# Reshaping a minibinder against a bacterial dephospho-CoA kinase protein

The starting design is an 80-residue minibinder whose three helices all touch the target, with the third running through the middle of the interface. The target is a bacterial dephospho-CoA kinase/protein folding accessory domain-containing protein, possibly just one domain of it. Every complex here is a model, and every binding outcome is predicted rather than measured.

Target sequence: MFQALENRLVMESGMETPGQRVQRVVQEEIVIFDYDPAWPESFRREKDHLVSCLPGDLIRRIEHFGSTAVPGMAAKPIVDMLVEVADLQATRARIAPVLEAQGYEYFWRPTHGDDGPPFYAWFIKRDPQTGARTHHIHMVEGHFTEHWDRLLFRDYLIEHPEVAREYGALKMRLASAWSRDRAAYTRGKTEFIVSVTASCLKEK

Starting binder: MSSSELLSKLIKELLKELKKKFEEDYPDFDEESNEEYKEAVKDLQKVFEEFVKENNVSEENARALRRVLMLFIFYQMGGM

Predicted starting complex, target first:
Amino acid sequence: MFQALENRLVMESGMETPGQRVQRVVQEEIVIFDYDPAWPESFRREKDHLVSCLPGDLIRRIEHFGSTAVPGMAAKPIVDMLVEVADLQATRARIAPVLEAQGYEYFWRPTHGDDGPPFYAWFIKRDPQTGARTHHIHMVEGHFTEHWDRLLFRDYLIEHPEVAREYGALKMRLASAWSRDRAAYTRGKTEFIVSVTASCLKEK
Amino acid sequence: MSSSELLSKLIKELLKELKKKFEEDYPDFDEESNEEYKEAVKDLQKVFEEFVKENNVSEENARALRRVLMLFIFYQMGGM
């Protein structure tokens, strides 16, 4: 909702230059980029930053996941990071204020809707020049298996490059066909997500 | 039916119900809306709970099916 409203306002204002290209890309449009080898570097730089400014006793592991973690796969240019924290409640007191002071957007989200724990911490980092999201940072404890299962999907795609290419191509086709219809884009992925989910859990 | 075959069938049937619910009730789903995401997760959790109950799913298989639910949520609805 907020992003869709911002997209509309950008188009109406005619804002320009690198922001003009963002206007075509962001305003009511879904944009899938060819794989960018700079995505792993973007992950490493953010990982180094988090390690440098967050309490070392809380940070146990930082993983790159999502489509940008799969070599050769077309994706939205948003780096997904999964951080294992020693104590999720301590994250609210000792991590969230540090990142918010640096301009990160912070969310405390239930894993299973609003029915209670488990929760997780979620942060959005944006490019200060363009406002575009660059990183989604998810913080959970190591025993929240459901969150860590997201690495299984990543690993499956890495181990099956033909499936990864198919997914990237599907996303490209959907974005081309439905660039201004996020719902149609999302629905177009469903059959593929169902198939891969069944396959990656069966192998485990 | 073997244990492995039963689980595979349950996975396919659950994913079918999740797909149906999501497509019918969230035709205009905005993956970037935190509020819609939370509402959809809640509804899909209910679909899962009813599925487990109606199919007399064992505790062991229910744990496996919850992994299916969460992967569907994260990849279908989480912008991945």

On the binder's helix 3, Leu71, Phe72, Phe74 and Tyr75 rest against the target helices bearing Arg150 and Val194, while Arg67 forms a salt bridge with target Asp149. Helix 1 follows the target from Thr186 to Ala198, and helix 2 lies along the target strand and loop from Arg109 to Gly113.

Each design below makes substitutions in the template, the best binder so far.

## 1. Positions 31, 37 and 38

Changing glutamate 31 to tryptophan, tyrosine 37 to methionine and lysine 38 to tryptophan leaves predicted affinity about level, so the template stays.

Loop residue Trp31 trades a salt bridge with target Lys76 for packing that includes target Trp122 and Arg133. On helix 2, Met37 keeps contact with target Arg109, and Trp38 adds a hydrogen bond to the target's Trp108 backbone. The new contacts may simply offset the lost charge pair.

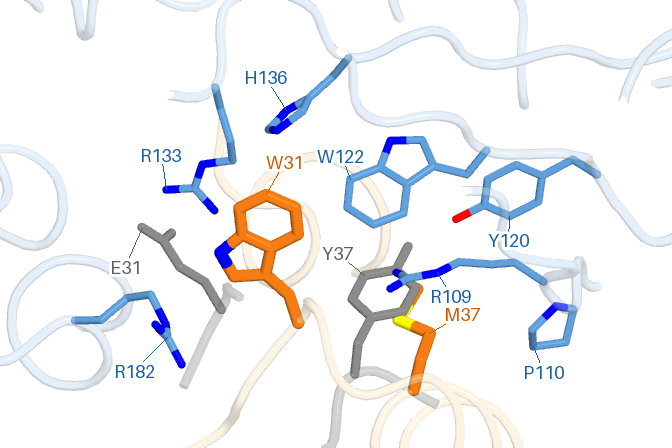
Glutamate 31 to tryptophan and tyrosine 37 to methionine near target Arg109, Pro110 and Trp122, with old side chains gray, new ones orange and target residues blue. The close-ups each come from a single predicted structure, whose polar contacts are dashed; the text goes by what most predictions agree on, which may be fewer bonds.

## 2. Positions 19, 45 and 56

With lysine 19 to glutamine, glutamine 45 to asparagine and asparagine 56 to glycine, computed binding goes down sharply.

In the template, Lys19 on helix 1 leans on target Thr190, Gln45 on helix 2 grazes target His112, and loop residue Asn56 has no lasting contact. The variant cannot be placed reliably, and these modest contacts do not explain why.

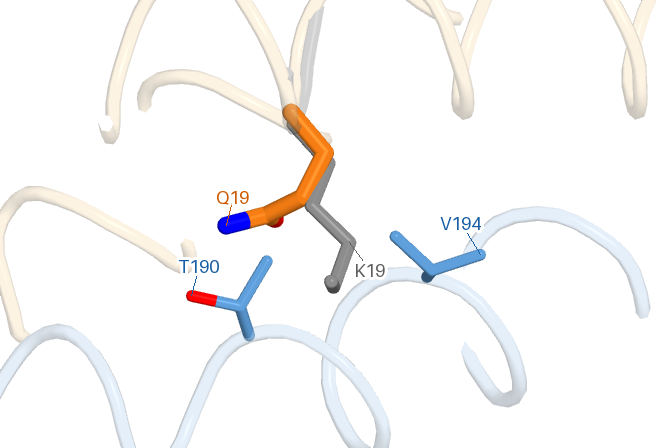
Lysine 19 to glutamine, overlaid on the template's pose beside target Thr190 and Val194.

## 3. Positions 38 and 66

Lysine 38 to arginine and arginine 66 to leucine give a design that is far inferior by the score.

No trustworthy pose emerges. Binder Lys38 originally meets target Pro110, while Arg66 on helix 3 brushes target His112 and Glu146. Since position 38 accepts tryptophan in design 1, losing the charge near Glu146 is a plausible cause, though it is not tested alone.

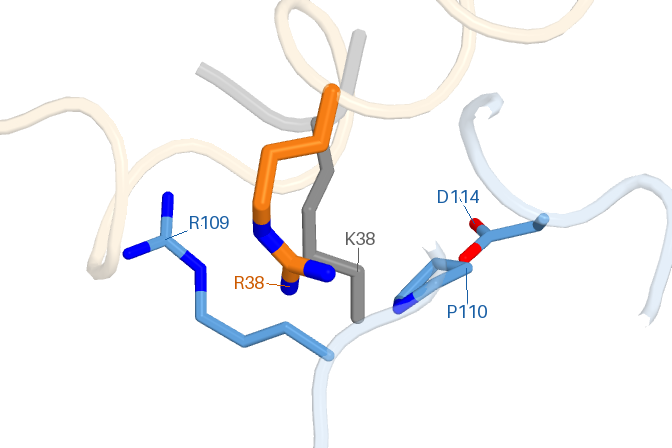
Lysine 38 to arginine, overlaid on the template's pose near target Arg109, Pro110 and Asp114.

## 4. Positions 41 and 57

This design takes valine 41 to alanine and valine 57 to alanine, and predicted affinity falls steeply.

Val41 on helix 2 sits against the target loop at His112 and Gly113, whereas Val57, in a binder loop, makes no consistent contact. The variant's placement is uncertain. Smaller side chains may leave gaps at the interface or within the binder.

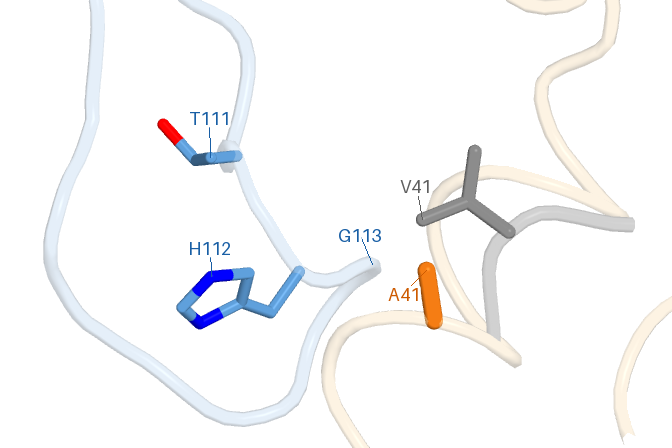
Valine 41 to alanine, superimposed on the template's pose by target Thr111, His112 and Gly113.

## 5. Positions 67 and 70

When helix 3 receives arginine 67 to tyrosine and methionine 70 to arginine, the modelled interface deteriorates badly.

The design finds no convincing pose. Tyrosine cannot reproduce the salt bridge to target Asp149, and arginine puts a charge where methionine fits against target Thr111, His112 and Glu146. Either could be costly.

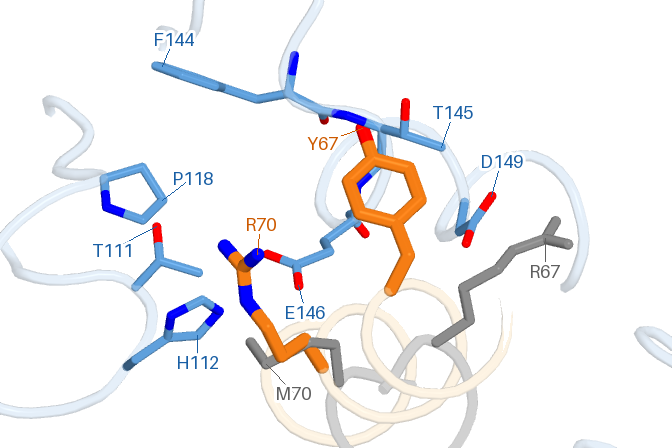
Arginine 67 to tyrosine and methionine 70 to arginine, laid onto the template's pose near target His112, Glu146 and Asp149.

## 6. Positions 19 and 76

After lysine 19 to arginine and glutamine 76 to aspartate, computed binding holds roughly steady, and neither is kept.

The binder shifts. Its Arg19 lies along target Thr186 and Arg187 and hydrogen-bonds to target Thr190. Asp76 on helix 3 retains glutamine's hydrogen bond to Thr190 but loses the one to the Thr186 backbone. Gains and losses appear to balance.

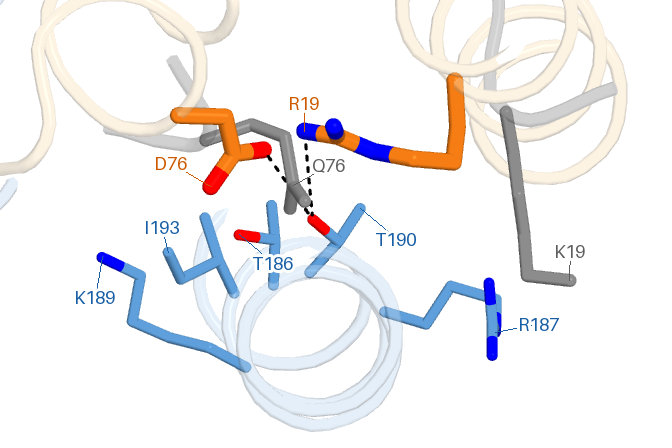
Glutamine 76 to aspartate and lysine 19 to arginine beside target Thr186, Arg187 and Thr190.

## 7. Positions 67, 72 and 74

Arginine 67 to isoleucine, phenylalanine 72 to proline and phenylalanine 74 to methionine make predicted affinity fall heavily.

Helix 3 gives up its charge pair with target Asp149, the ring against target Thr190 and Val194, and the ring against target His147 and Arg150. Proline also tends to break helices. With no dependable pose, these possible causes cannot be separated.

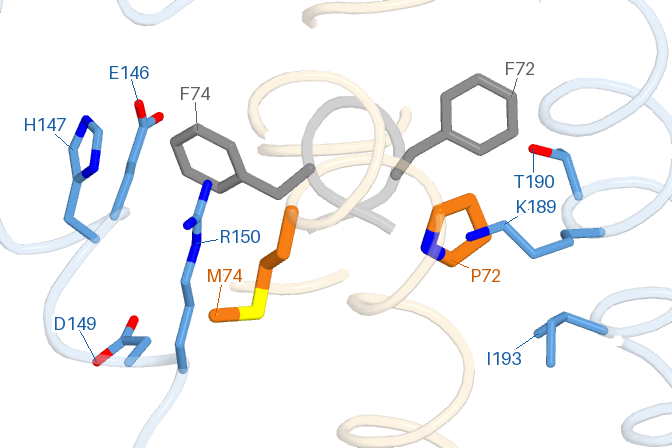
Phenylalanine 74 to methionine and phenylalanine 72 to proline, with target His147, Arg150 and Thr190.

## 8. Positions 34 and 76

Here the substitutions are asparagine 34 to valine and glutamine 76 to threonine, and computed binding goes far down.

The model cannot settle on a placement. On helix 2, valine lacks the amide with which Asn34 can hydrogen-bond to target Arg109. Threonine might also suit helix 3 poorly, although design 6 shows that position 76 need not be glutamine.

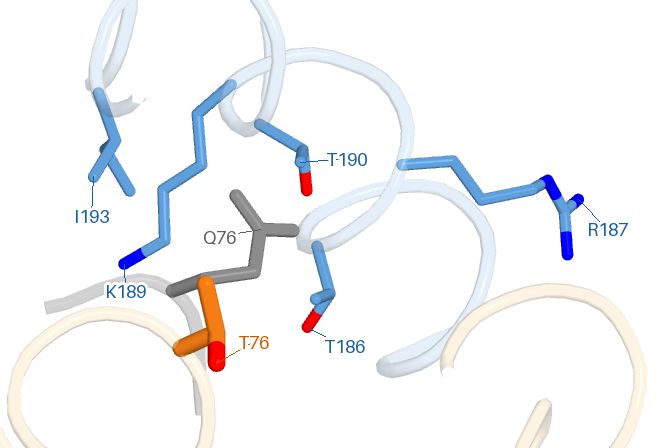
Glutamine 76 to threonine near target Thr186, Lys189 and Thr190.

## 9. Positions 68 and 72

With valine 68 to glutamate and phenylalanine 72 to tryptophan, the modelled interface deteriorates severely.

Val68 on helix 3 only skims target Thr197 and Leu201, but a charge may be unwelcome by that largely nonpolar patch. Tryptophan may crowd the space beside target Thr190 and Val194. There is no reliable pose to confirm either idea.

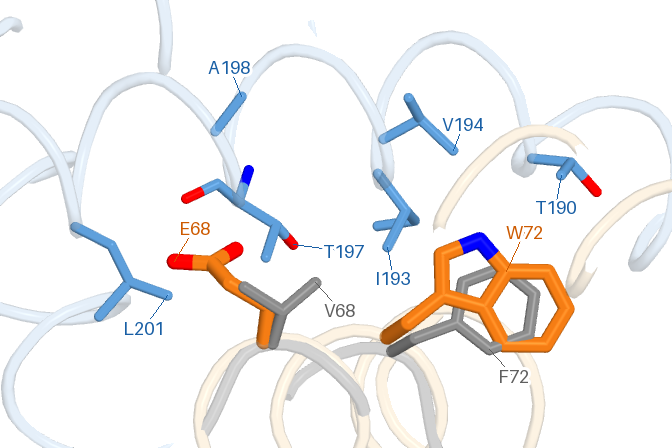
Valine 68 to glutamate and phenylalanine 72 to tryptophan, overlaid on the template's pose along target Thr190, Val194, Thr197 and Leu201.

## 10. Positions 3 and 23

Helix 1 takes serine 3 to alanine and glutamate 23 to aspartate, and predicted affinity rises. This becomes the template.

Position 3 has no steady contact before or after. Binder Asp23 still lies against target Arg187 and now forms a salt bridge with it, suggesting that the shorter acid places its charge better. Binder Leu7 and Ser8 also pick up target Lys202. Neither substitution is tested alone.

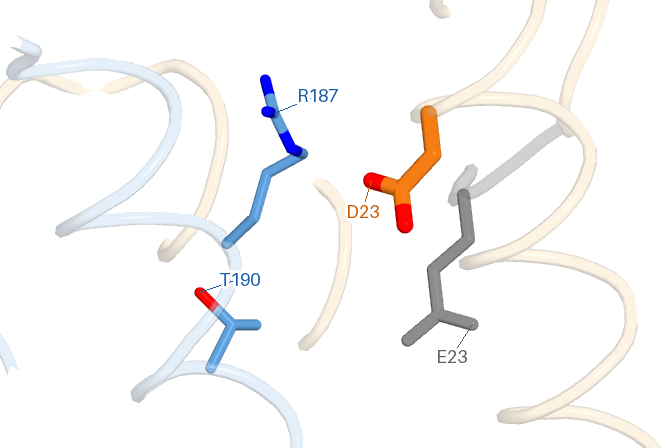
Glutamate 23 to aspartate beside target Arg187 and Thr190.

## 11. Positions 36 and 78

Glutamate 36 to leucine and glycine 78 to threonine yield a design about equal by the score, so the template stands.

Position 36 on helix 2 stays out of the interface. At the end of helix 3, Gly78 has a backbone hydrogen bond to target Trp122, whereas threonine makes only glancing contact with that residue and neighbours such as target Tyr120 and His138.

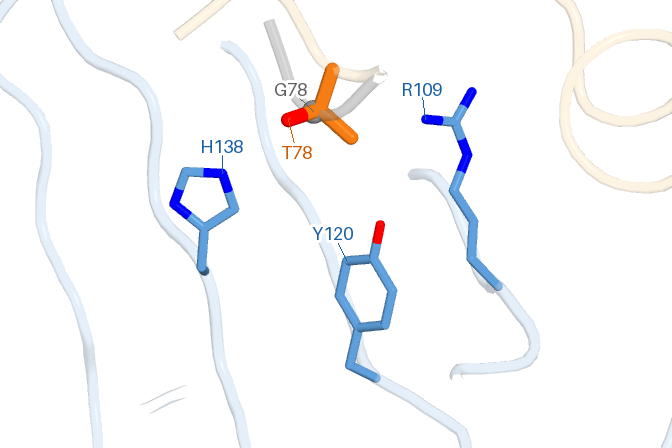
Glycine 78 to threonine near target Arg109, Tyr120 and His138.

## 12. Positions 34 and 41

On changing asparagine 34 to tryptophan and valine 41 to glutamine, computed binding goes down a long way.

Binder Trp34 lies against target Arg109 and Pro110 but gives up hydrogen bonds to Arg109 and the target's Trp108 backbone. Binder Gln41 gains one to the target's Thr111 backbone, yet the pose moves and binder Asp23 loses its salt bridge. Helix 2 may fit too closely here for larger side chains.

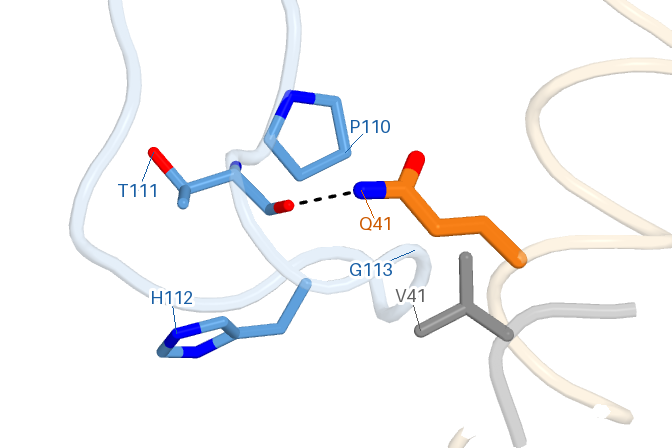
Valine 41 to glutamine alongside target Pro110, Thr111, His112 and Gly113.

## 13. Positions 15 and 78

With leucine 15 to isoleucine and glycine 78 to tyrosine, the modelled interface improves, and both carry forward.

Binder Tyr78 nestles against target Tyr120, Trp122 and His138 and hydrogen-bonds to target Arg109 and Tyr120. A ring with a polar tip seems to fill an aromatic site that threonine hardly reaches. Ile15 on helix 1 may contribute too, keeping target Val194 and adding target Glu191.

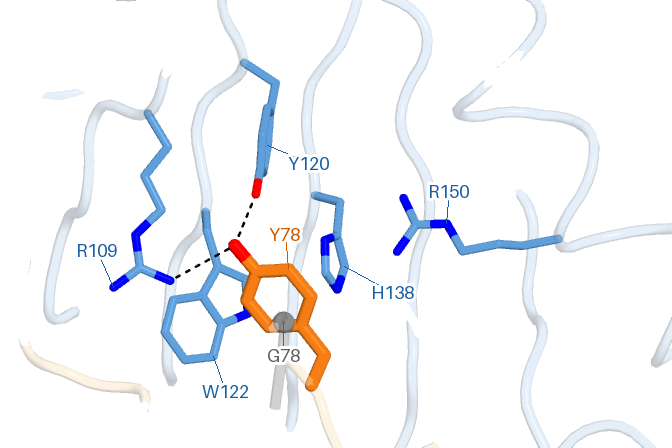
Glycine 78 to tyrosine among target Arg109, Tyr120, Trp122 and His138.

## 14. Positions 31, 45 and 80

Combining glutamate 31 to aspartate, glutamine 45 to phenylalanine and methionine 80 to glutamine proves superior by the score and sets a new template.

The binder's terminal Gln80 keeps methionine's contact with target Phe65 and exchanges a backbone hydrogen bond to target Lys189 for bonds to target Ser67, His138 and Arg150. An amide plausibly suits this polar site. Binder Phe45 swaps a hydrogen bond to the target's Gly113 backbone for packing against target His112. Binder Glu31 by now pairs with target Arg133 and Arg182, and aspartate retains the Arg133 bridge. Any of the substitutions may contribute.

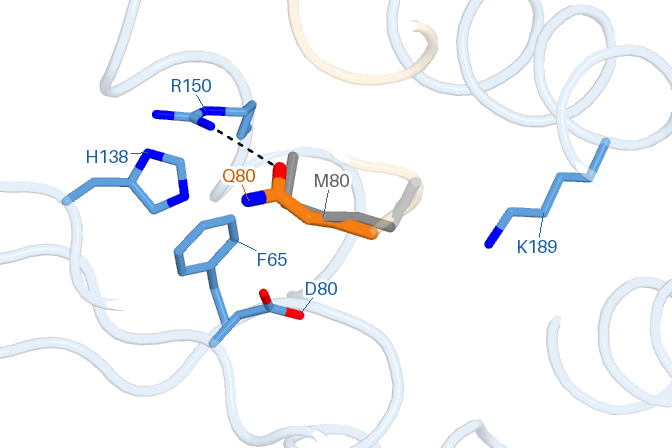
Methionine 80 to glutamine among target Phe65, Asp80, His138 and Arg150.

## 15. Positions 42 and 79

Lysine 42 to alanine and glycine 79 to aspartate leave predicted affinity essentially unchanged, and neither is adopted.

Ala42 on helix 2 touches target Gly113 as lysine does. In the binder's tail, Asp79 replaces a backbone hydrogen bond to target Lys189 with salt bridges to target Lys76 and Lys189. Their benefit may be offset by the cost of stripping water from the charges, or by binder Lys38 and Val41 losing Gly113.

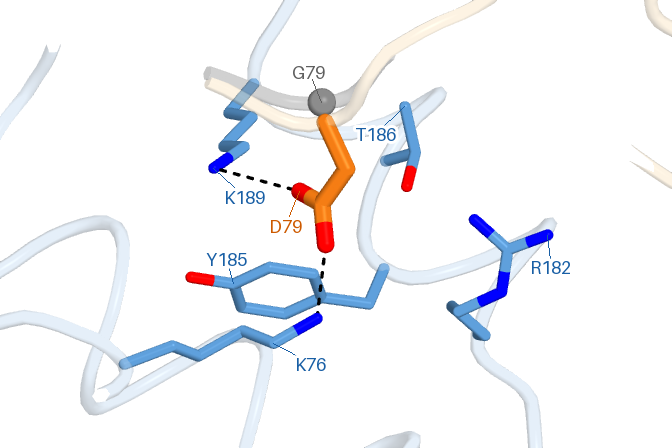
Glycine 79 to aspartate near target Lys76, Thr186 and Lys189.

## 16. Positions 37, 71 and 74

After tyrosine 37 to tryptophan, leucine 71 to isoleucine and phenylalanine 74 to alanine, the modelled interface deteriorates greatly.

Binder Trp37 preserves the packing but loses hydrogen bonds to target Tyr120 and the target's Pro110 backbone. On helix 3, Ile71 gains target Phe153 while leaving target Asp149, Arg150 and Val194, and Ala74 no longer reaches target Tyr120, Glu146 or His147. Thinner central packing is a likely contributor.

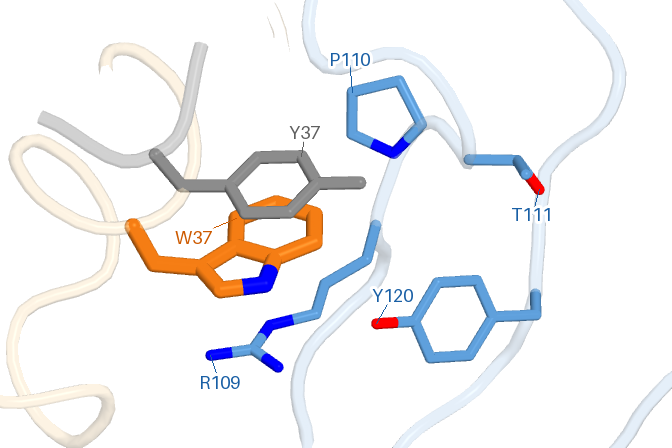
Tyrosine 37 to tryptophan beside target Arg109, Pro110 and Tyr120.

## 17. Positions 8 and 28

Serine 8 to aspartate and aspartate 28 to glutamate send computed binding sharply down.

On helix 1, Asp8 turns a hydrogen bond with target Lys202 into a salt bridge, while Glu28 in the following loop just grazes target Ala183. Elsewhere, binder Ile11, Phe74 and Gly79 lose contacts with target Lys202, Tyr120 and Lys189, respectively. These small changes do not readily explain so large a drop.

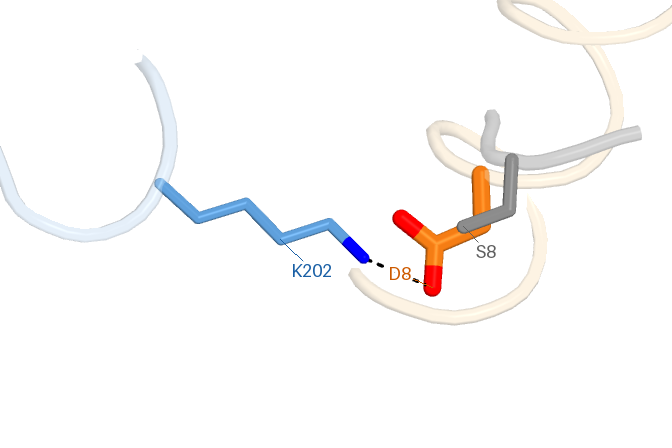
Serine 8 to aspartate next to target Lys202.

## 18. Positions 23, 70 and 79

With aspartate 23 to tryptophan, methionine 70 to asparagine and glycine 79 to glutamine, predicted affinity falls far below the template's.

Binder Trp23 loses the salt bridge to target Arg187 and finds no replacement. Binder Asn70 hydrogen-bonds to target His112 but leaves target Thr111, and binder Gln79 trades its backbone bond with target Lys189 for contact with target Lys76. The whole binder shifts, perhaps partly because helix 1 loses an anchor.

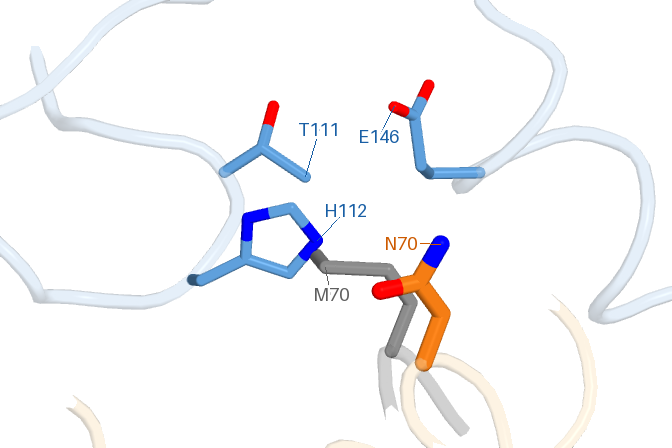
Methionine 70 to asparagine by target Thr111, His112 and Glu146.

## What this target wants from a binder

Design 14 is the best overall, with predicted affinity far above the start. It carries Ala3, Ile15, Asp23, Asp31, Phe45, Tyr78 and Gln80, and its interface is modelled with confidence.

Final binder: MSASELLSKLIKELIKELKKKFDEDYPDFDDESNEEYKEAVKDLFKVFEEFVKENNVSEENARALRRVLMLFIFYQMYGQ

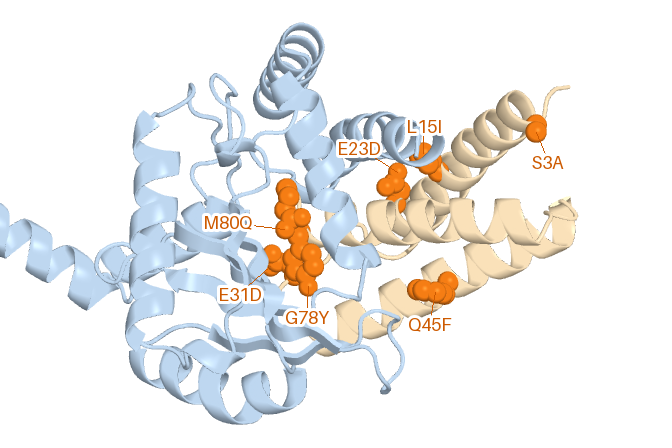
The final complex, with the target pale blue, the binder pale orange and side chains that differ from the start as orange spheres.

Because the substitutions come in groups, preferences at single positions are inferences. The predictions favor a large, mostly hydrophobic face on helix 3: Met70, Leu71, Phe72, Phe74 and Tyr75, flanked by Arg67 pairing with target Asp149. Beyond it, they favor tyrosine at 78 against target Tyr120 and Trp122, and glutamine at 80 bonding to target His138 and Arg150.

Around that core, they favor short acids at binder positions 23 and 31, facing target Arg187 and Arg133, and a branched hydrophobic residue at 15. On helix 2, they favor hydrogen bonding from Asn34 and Tyr37, with compact Val41 and aromatic Phe45 against target His112.

The predictions argue against shrinking or charging the hydrophobic face of helix 3, putting proline in it, or replacing binder Asn34, Val41 or Arg67. An extra salt bridge is no guarantee either, since the designs adding one at binder position 8 or 79 bring no gain in computed binding.